# Editing a minibinder against TnpV

The binder covers a mostly helical surface of TnpV, a protein from Eubacteriales. Exposed methionine, tryptophan and valine side chains offer nonpolar packing there, while lysines and arginines supply positive charge and hydrogen-bond donors.

Target sequence: MKLTYTNVNGYLIPNLTYKSGEQMEQLGKYGFLRRDYLKNHRNSTYQVMLLQDTIGEHLLEVDKAAREREEVILEQLEEKEPLPDKEKDQMAWVRAANQHRAIAEEIILKELIYA

Starting binder: SEEERVAFVRAFAEEKGISEEHTQAMVELAKGNVYTNPEALQAVLKAVREEPILRELLEKLANRYGFSEVLELLD

In silico complex, binder last:
Amino acid sequence: MKLTYTNVNGYLIPNLTYKSGEQMEQLGKYGFLRRDYLKNHRNSTYQVMLLQDTIGEHLLEVDKAAREREEVILEQLEEKEPLPDKEKDQMAWVRAANQHRAIAEEIILKELIYA
Amino acid sequence: SEEERVAFVRAFAEEKGISEEHTQAMVELAKGNVYTNPEALQAVLKAVREEPILRELLEKLANRYGFSEVLELLD
Repeated sequence: MKLTYTNVNGYLIPNLTYKSGEQMEQLGKYGFLRRDYLKNHRNSTYQVMLLQDTIGEHLLEVDKAAREREEVILEQLEEKEPLPDKEKDQMAWVRAANQHRAIAEEIILKELIYA
Repeated sequence: SEEERVAFVRAFAEEKGISEEHTQAMVELAKGNVYTNPEALQAVLKAVREEPILRELLEKLANRYGFSEVLELLD
């Protein structure tokens, strides 16, 4: 939590800066999955982060790490199991690509989201 | 969740005035039916061709929920 103070009639009143709303607007799917996990299964931690104004920073960090990890996993999967020709069979391609993303998501959930 | 994805699609469709036919195609996408039903996949592709604003919807879904591979199929 970043604390600054304003003098109001002789009293130092803390200025709580809530950046989390703007940061949460920048989240992708993994950031929202992490928020849902914390809110539903680690609620005490979630509430502390809200009070400390650190939830947005945490969610953005996790979202970025998850996206970077996903890119690596998808590259590895395509090298091991190349996707079929999307021009020749769109249904086969989209099904295979979805399977790769599902595998990557499962790994990311265990490593980064449900940690 | 499926419910959140469907609600997202319907809100976008209502805001932009999307036809019922195109809205239903995007709802089936949000439910994940495009991966098991070729007609559902083709309905999405047709909807985006006929109503280009739906590409924006697909981009928002890809960022927030998934279905990036359907977006890649259009590219």

Every structure and effect described here comes from a computed prediction of the interface, not from measurement. Edited residues always belong to the binder, and each design is compared with the running best.

## Design 1

Problem: L41 in helix 3 rests against target M91, and V70 in helix 5 grazes target V94. What does L41→R/V70→L do?

Solution: The modelled interface deteriorates sharply, leaving no reliable pose. A charge beside methionine or extra bulk at position 70 could be responsible.

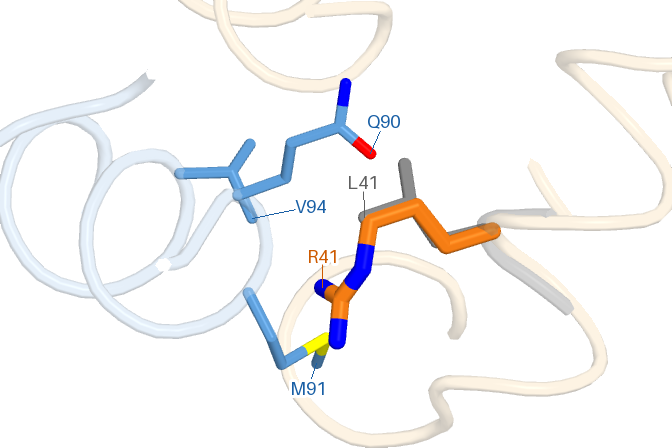
L41→R overlaid on the earlier pose near target Q90, M91 and V94, with the old side chain gray, the new one orange and target residues blue. In every panel, a dashed line is a polar contact in that particular model; the text goes by what most predictions agree on, which may be fewer bonds.

## Design 2

Problem: L45 in helix 3 brushes target Q90, while R64 in helix 4 lies against target F32. How does L45→Y/R64→V fare?

Solution: The pair is predicted to be strongly deleterious, and the binder cannot be placed with confidence. Valine may be too short to cover the aromatic ring, and it favors helices less than arginine does.

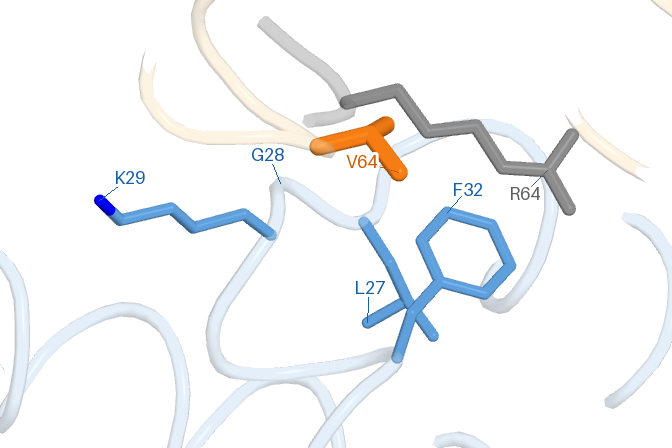
R64→V beside target L27, G28, K29 and F32.

## Design 3

Problem: In helix 4, N63 hydrogen-bonds to target K29 and R67, and R64 meets target F32. In helix 5, E69 and E72 both touch target W93 and form salt bridges with target R101. What follows from N63→Y/R64→F/E69→L/E72→F?

Solution: A large deterioration follows, with no dependable model of the complex. Removing both acids and the asparagine side chain probably costs more than hydrophobic bulk can repay.

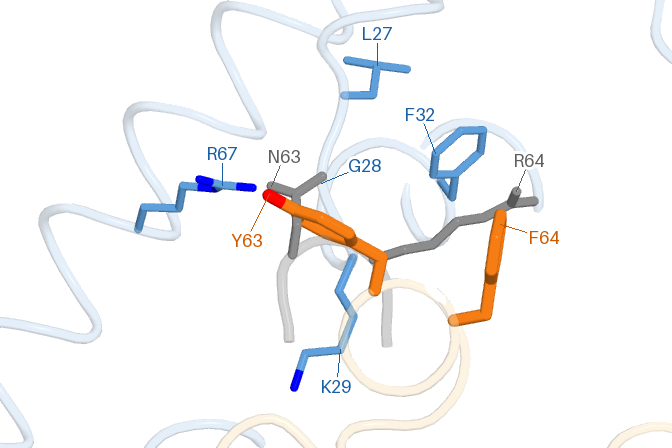
N63→Y/R64→F near target K29, F32 and R67.

## Design 4

Problem: Q42 in helix 3 hydrogen-bonds to target Q90, and Y65 in helix 4 skims target K29. What is the effect of Q42→D/Y65→S?

Solution: The modelled interface deteriorates. D42 loses the hydrogen bond, and S65 remains in marginal contact. Either the missing bond or the loss of tyrosine's bulk might matter.

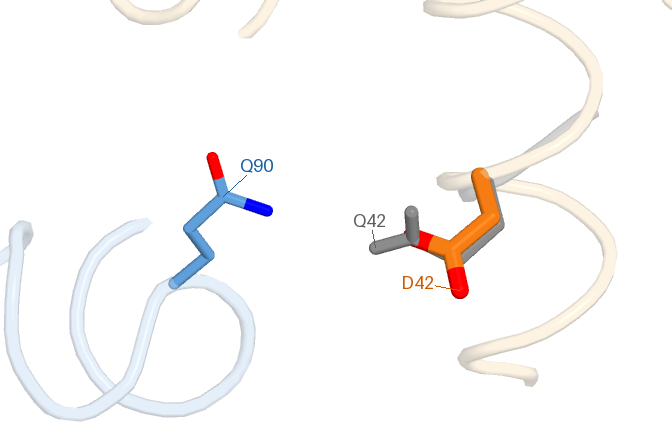
Q42→D next to target Q90.

## Design 5

Problem: Loop residue Y35 sits against target V94 and N98, with a backbone hydrogen bond to target R95. In helix 5, S68 meets target R101, V70 grazes target V94, and L73 contacts target K86, Q90 and W93. What happens with Y35→T/S68→E/V70→W/L73→Q?

Solution: The set is predicted to be highly deleterious, and no trustworthy pose emerges. Lost packing from Y35 and L73 is a plausible cause, though no single edit can be blamed.

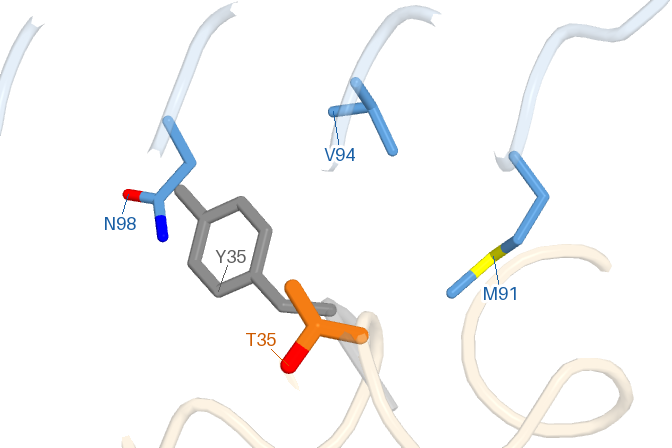
Y35→T overlaid on the earlier pose beside target M91, V94 and N98.

## Design 6

Problem: Loop residue T36 lightly touches target M91 and R95, and P38 in helix 3 leans on target M91. How does T36→Q/P38→E fare?

Solution: The modelled interface improves, and this becomes the running best. Both new residues keep the old contacts, which therefore do not explain the gain. Glutamate may suit the positive charge of the wider site.

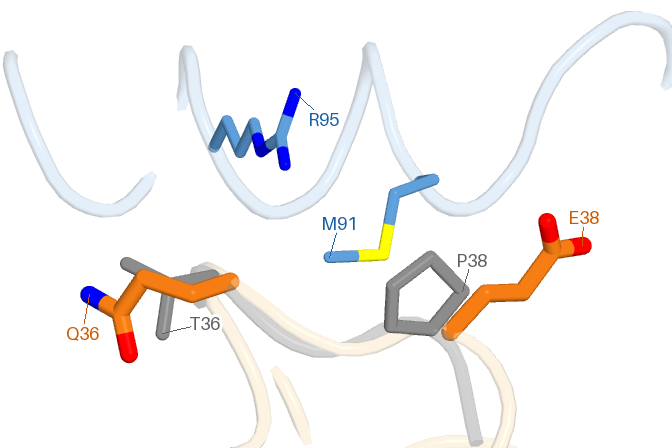
T36→Q/P38→E beside target M91 and R95.

## Design 7

Problem: N63 hydrogen-bonds to target K29 and R67. E69 lies across target W93, V94 and A97, hydrogen-bonds to target N98 and pairs with target R101. What does N63→S/E69→L do?

Solution: It is predicted to be severely deleterious. S63 loses its hydrogen bonds, and L69 keeps much of the packing but no polar interactions. The bonds from Y35 to target R95 and from Q42 to target Q90 also disappear, suggesting that the binder shifts.

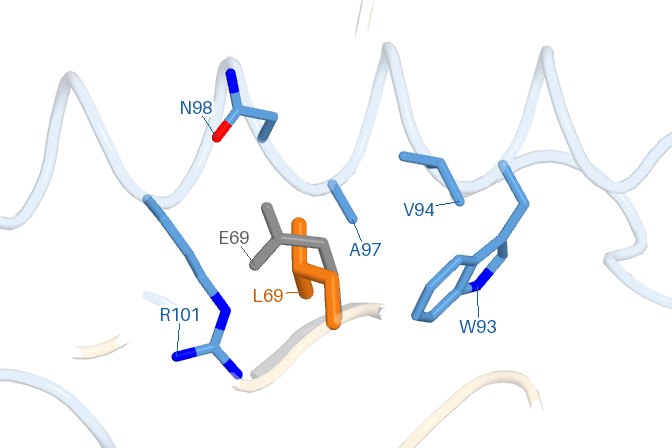
E69→L among target W93, V94, A97, N98 and R101.

## Design 8

Problem: S1, at the binder's tip, has no stable target contact, whereas S68 rests on target R101. What comes of S1→G/S68→R?

Solution: The pair is predicted to be beneficial and joins the running best. G1 makes no lasting contact, and R68 lies against target R101 despite their like charges. Arginines can stack, which might offset the repulsion, but the contacts give no clear explanation.

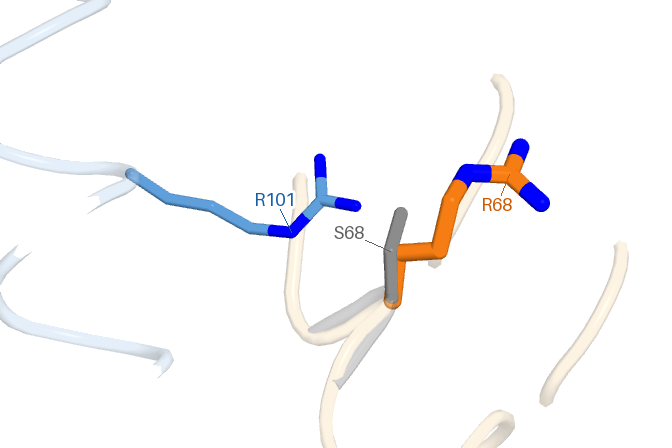
S68→R alongside target R101.

## Design 9

Problem: In helix 3, A40 makes no steady contact and Q42 hydrogen-bonds to target Q90. R68 adjoins target R101, while E69 forms a salt bridge with it and covers target W93, V94, A97 and N98. What is the effect of A40→T/Q42→V/R68→E/E69→P?

Solution: The modelled interface improves, and all four edits are carried forward. E68 forms salt bridges with target K29, R67 and R101, although target E70 is close. P69 fits against target A97, N98 and R101, and binder A62 gains a backbone hydrogen bond to target R67. Neither T40 nor V42 holds a contact. The acid probably sits better at position 68, amid positive charges, though its contribution is not isolated.

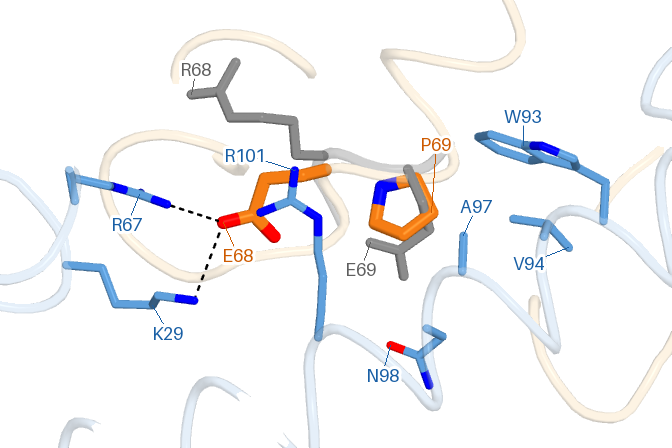
R68→E/E69→P near target K29, R67, A97, N98 and R101.

## Design 10

Problem: E38 touches target M91, and loop residue E51 has no regular partner. E68 bridges target K29, R67 and R101, and P69 meets target A97, N98 and R101. What happens with E38→P/E51→N/E68→R/P69→E?

Solution: The modelled interface deteriorates greatly, with no credible pose. Losing the E68 salt bridges is a likely factor. R68 and E69 appeared together in design 8, so their effect seems to depend on the rest of the sequence.

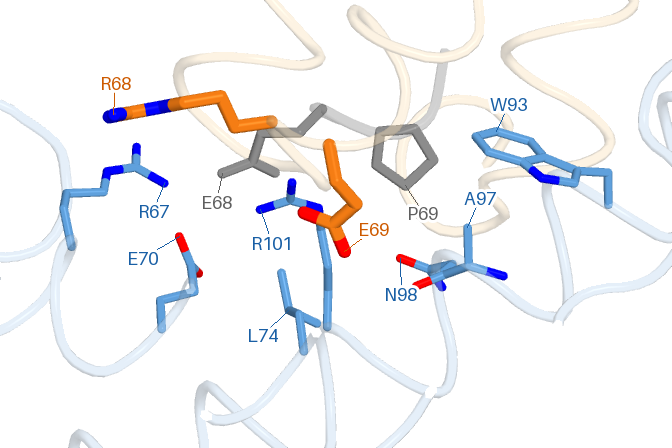
E68→R/P69→E overlaid on the earlier pose near target R67, E70, W93 and R101.

## Design 11

Problem: Y65 grazes target K29, and P69 rests on target A97, N98 and R101. How does Y65→E/P69→M fare?

Solution: These edits are predicted to be strongly deleterious. E65 forms no salt bridge with target K29, and M69 reaches target W93 and V94 but leaves target R101. Y35 gains a hydrogen bond to target N98, and L41 now meets target Q90. The original tyrosine or proline may support a local shape that matters more than these additions.

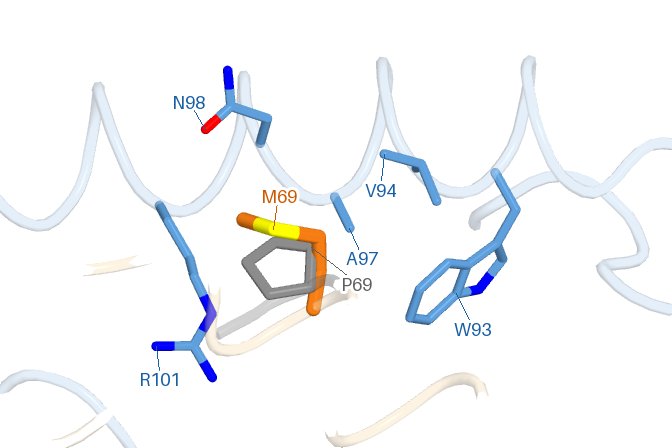
P69→M among target W93, V94, A97, N98 and R101.

## Design 12

Problem: A62 in helix 4 makes a backbone hydrogen bond to target R67, and P69 contacts target A97, N98 and R101. What does A62→W/P69→L do?

Solution: The modelled interface deteriorates steeply, and the binder's placement becomes uncertain. Tryptophan may crowd its neighbors, or leucine may release a backbone constraint imposed by proline.

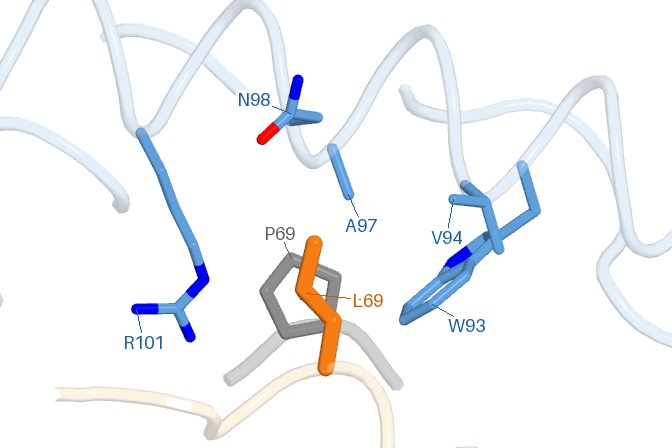
P69→L near target W93, V94, A97, N98 and R101.

## Design 13

Problem: E68 pairs with target K29, R67 and R101, while the terminal D75 has no stable contact. What follows from E68→F/D75→N?

Solution: A large deleterious effect is predicted. F68 still touches target R101 but cannot form salt bridges. P69 gains contact with target W93, yet backbone hydrogen bonds vanish from A62 and N63 to target R67, and from E72 to target K86. Glutamate at position 68 probably helps hold these neighbors in place.

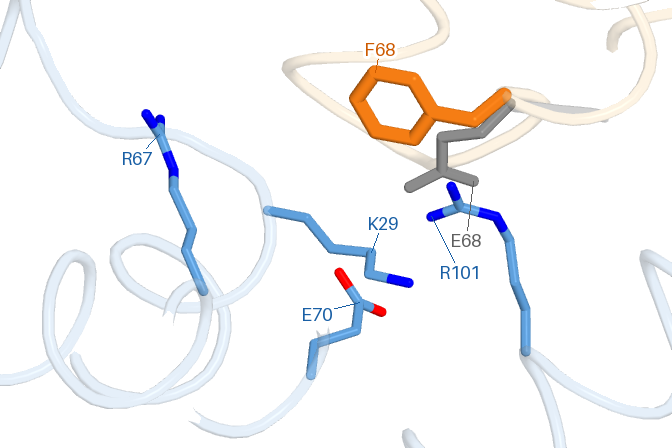
E68→F among target K29, R67, E70 and R101.

## Design 14

Problem: Y35 lies on target V94 and N98 and has a backbone bond to target R95, while Y65 brushes target K29. What comes of Y35→W/Y65→E?

Solution: The modelled interface deteriorates sharply. Both positions keep their contacts and P69 adds one with target W93, so the contacts do not explain the loss. Y65→E also appears in design 11, hinting that this tyrosine supports the binder's own fold.

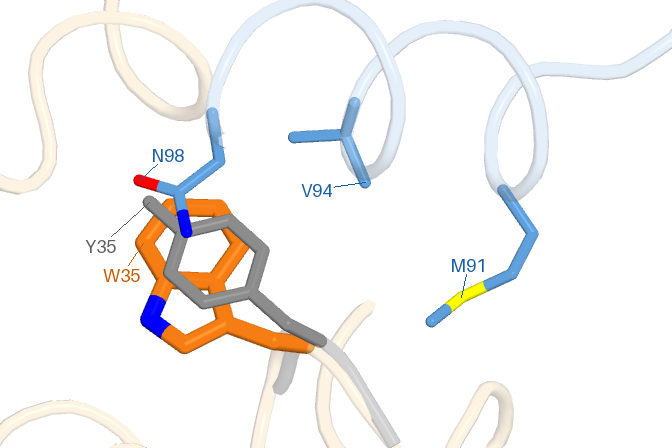
Y35→W beside target M91, V94 and N98.

## Design 15

Problem: Loop residue V34 skims target M91, and A62 has its backbone bond to target R67. What is the effect of V34→I/A62→R?

Solution: The pair is predicted to be highly deleterious. I34 behaves much like valine, but R62 holds no target contact. Target R67 also loses its links to binder N63 and E68, while P69 trades target N98 for target W93. A long, positive side chain may displace or repel the target's arginine.

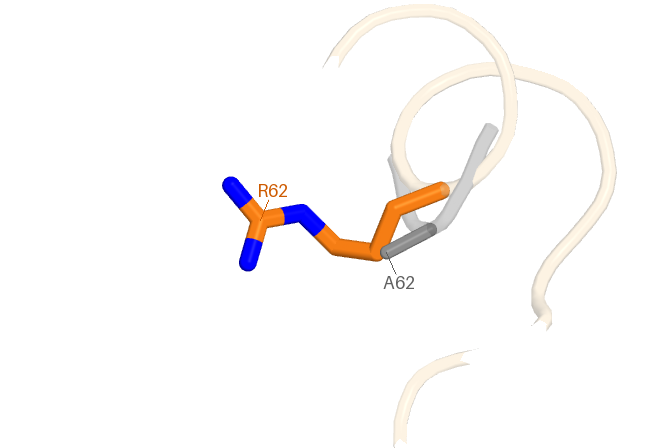
A62→R, with no target residue near enough to be drawn.

## Design 16

Problem: P69 sits against target A97, N98 and R101. E72 touches target W93, with a backbone bond to target K86 and a salt bridge to target R101. How does P69→I/E72→R fare?

Solution: The modelled interface deteriorates greatly. I69 spreads onto target W93 and V94, but R72 loses the salt bridge. Y35 and A62 lose their backbone bonds, and E68 no longer packs against target R101. Charge reversal, the loss of proline, or both may unseat the binder.

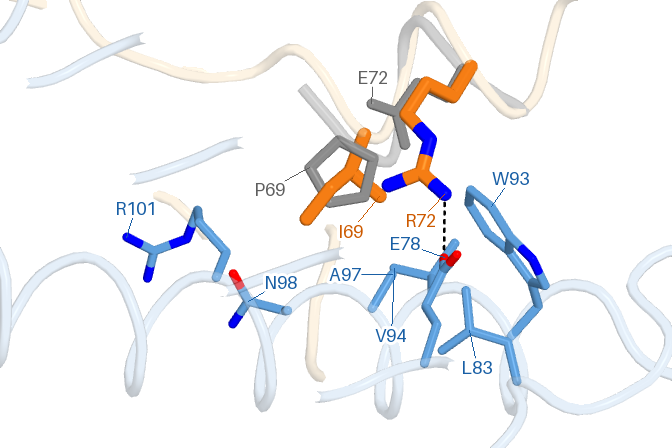
P69→I/E72→R near target W93, V94, A97, N98 and R101.

## Design 17

Problem: L41 leans on target M91, and L45 just reaches target Q90. What happens with L41→Y/L45→Y?

Solution: The edits are predicted to be severely deleterious. Y41 still meets target M91, and Y45 loses only a faint contact, which hardly explains the result. The larger rings may disturb how helix 3 packs within the binder.

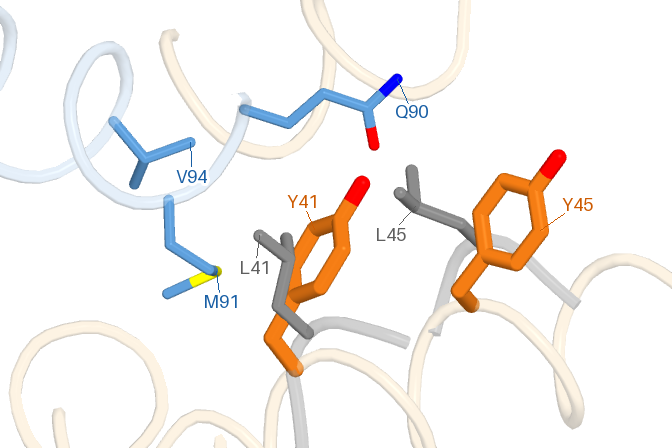
L41→Y/L45→Y beside target Q90, M91 and V94.

## Design 18

Problem: V34 grazes target M91, and N63 makes backbone hydrogen bonds with target K29 and R67. What does V34→I/N63→D do?

Solution: The modelled interface deteriorates. I34 keeps its light contact, and D63 retains the bond to target K29 but loses the one to target R67. Local geometry may count for more here than added negative charge, although V34→I could also contribute.

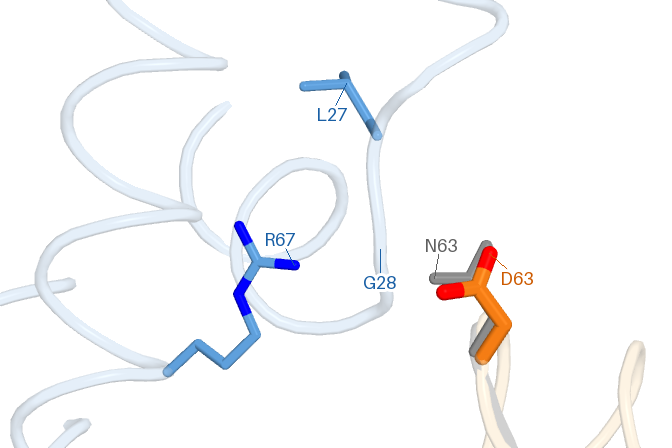
N63→D near target L27, G28 and R67.

## What this target wants

The overall best is design 9, whose confidently modelled interface is greatly improved over the start. It carries S1→G/T36→Q/P38→E/A40→T/Q42→V/S68→E/E69→P.

Final binder: GEEERVAFVRAFAEEKGISEEHTQAMVELAKGNVYQNEETLVAVLKAVREEPILRELLEKLANRYGFEPVLELLD

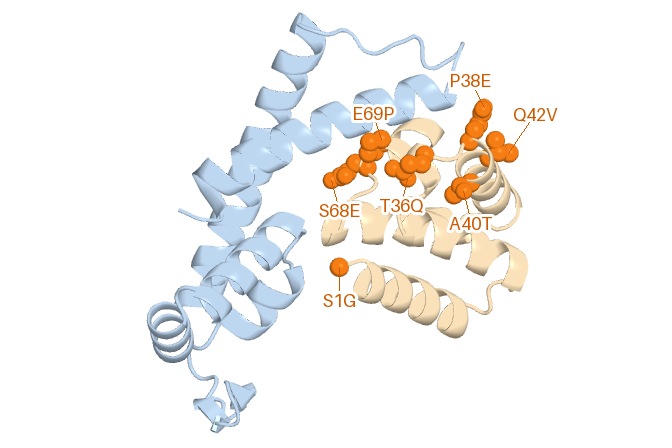
The whole final complex, with the target pale blue, the binder pale orange and side chains that differ from the start as orange spheres.

Because the edits came in groups, preferences at single positions are inferences. The predictions favor acids facing the target's basic residues: binder E68 reaches target K29, R67 and R101, and binder E72 also pairs with target R101. Alongside E68, they favor a compact proline at position 69, against target A97 and N98.

In helix 4, they favor a small A62 and a neutral, polar N63, which preserve backbone bonds to target R67 and K29, together with a long R64 against target F32. Binder Y35 supplies aromatic packing on target V94 and N98, binder E38 and L41 cover target M91, and binder L73 lies against target K86, Q90 and W93.

The predictions disfavor designs that remove the acids from this arrangement, enlarge position 62, or swap P69 for a larger hydrophobic residue, even when it touches more of the target. They also argue against replacing binder L41, L45 or Y65, whose value may lie partly in supporting the binder's own shape.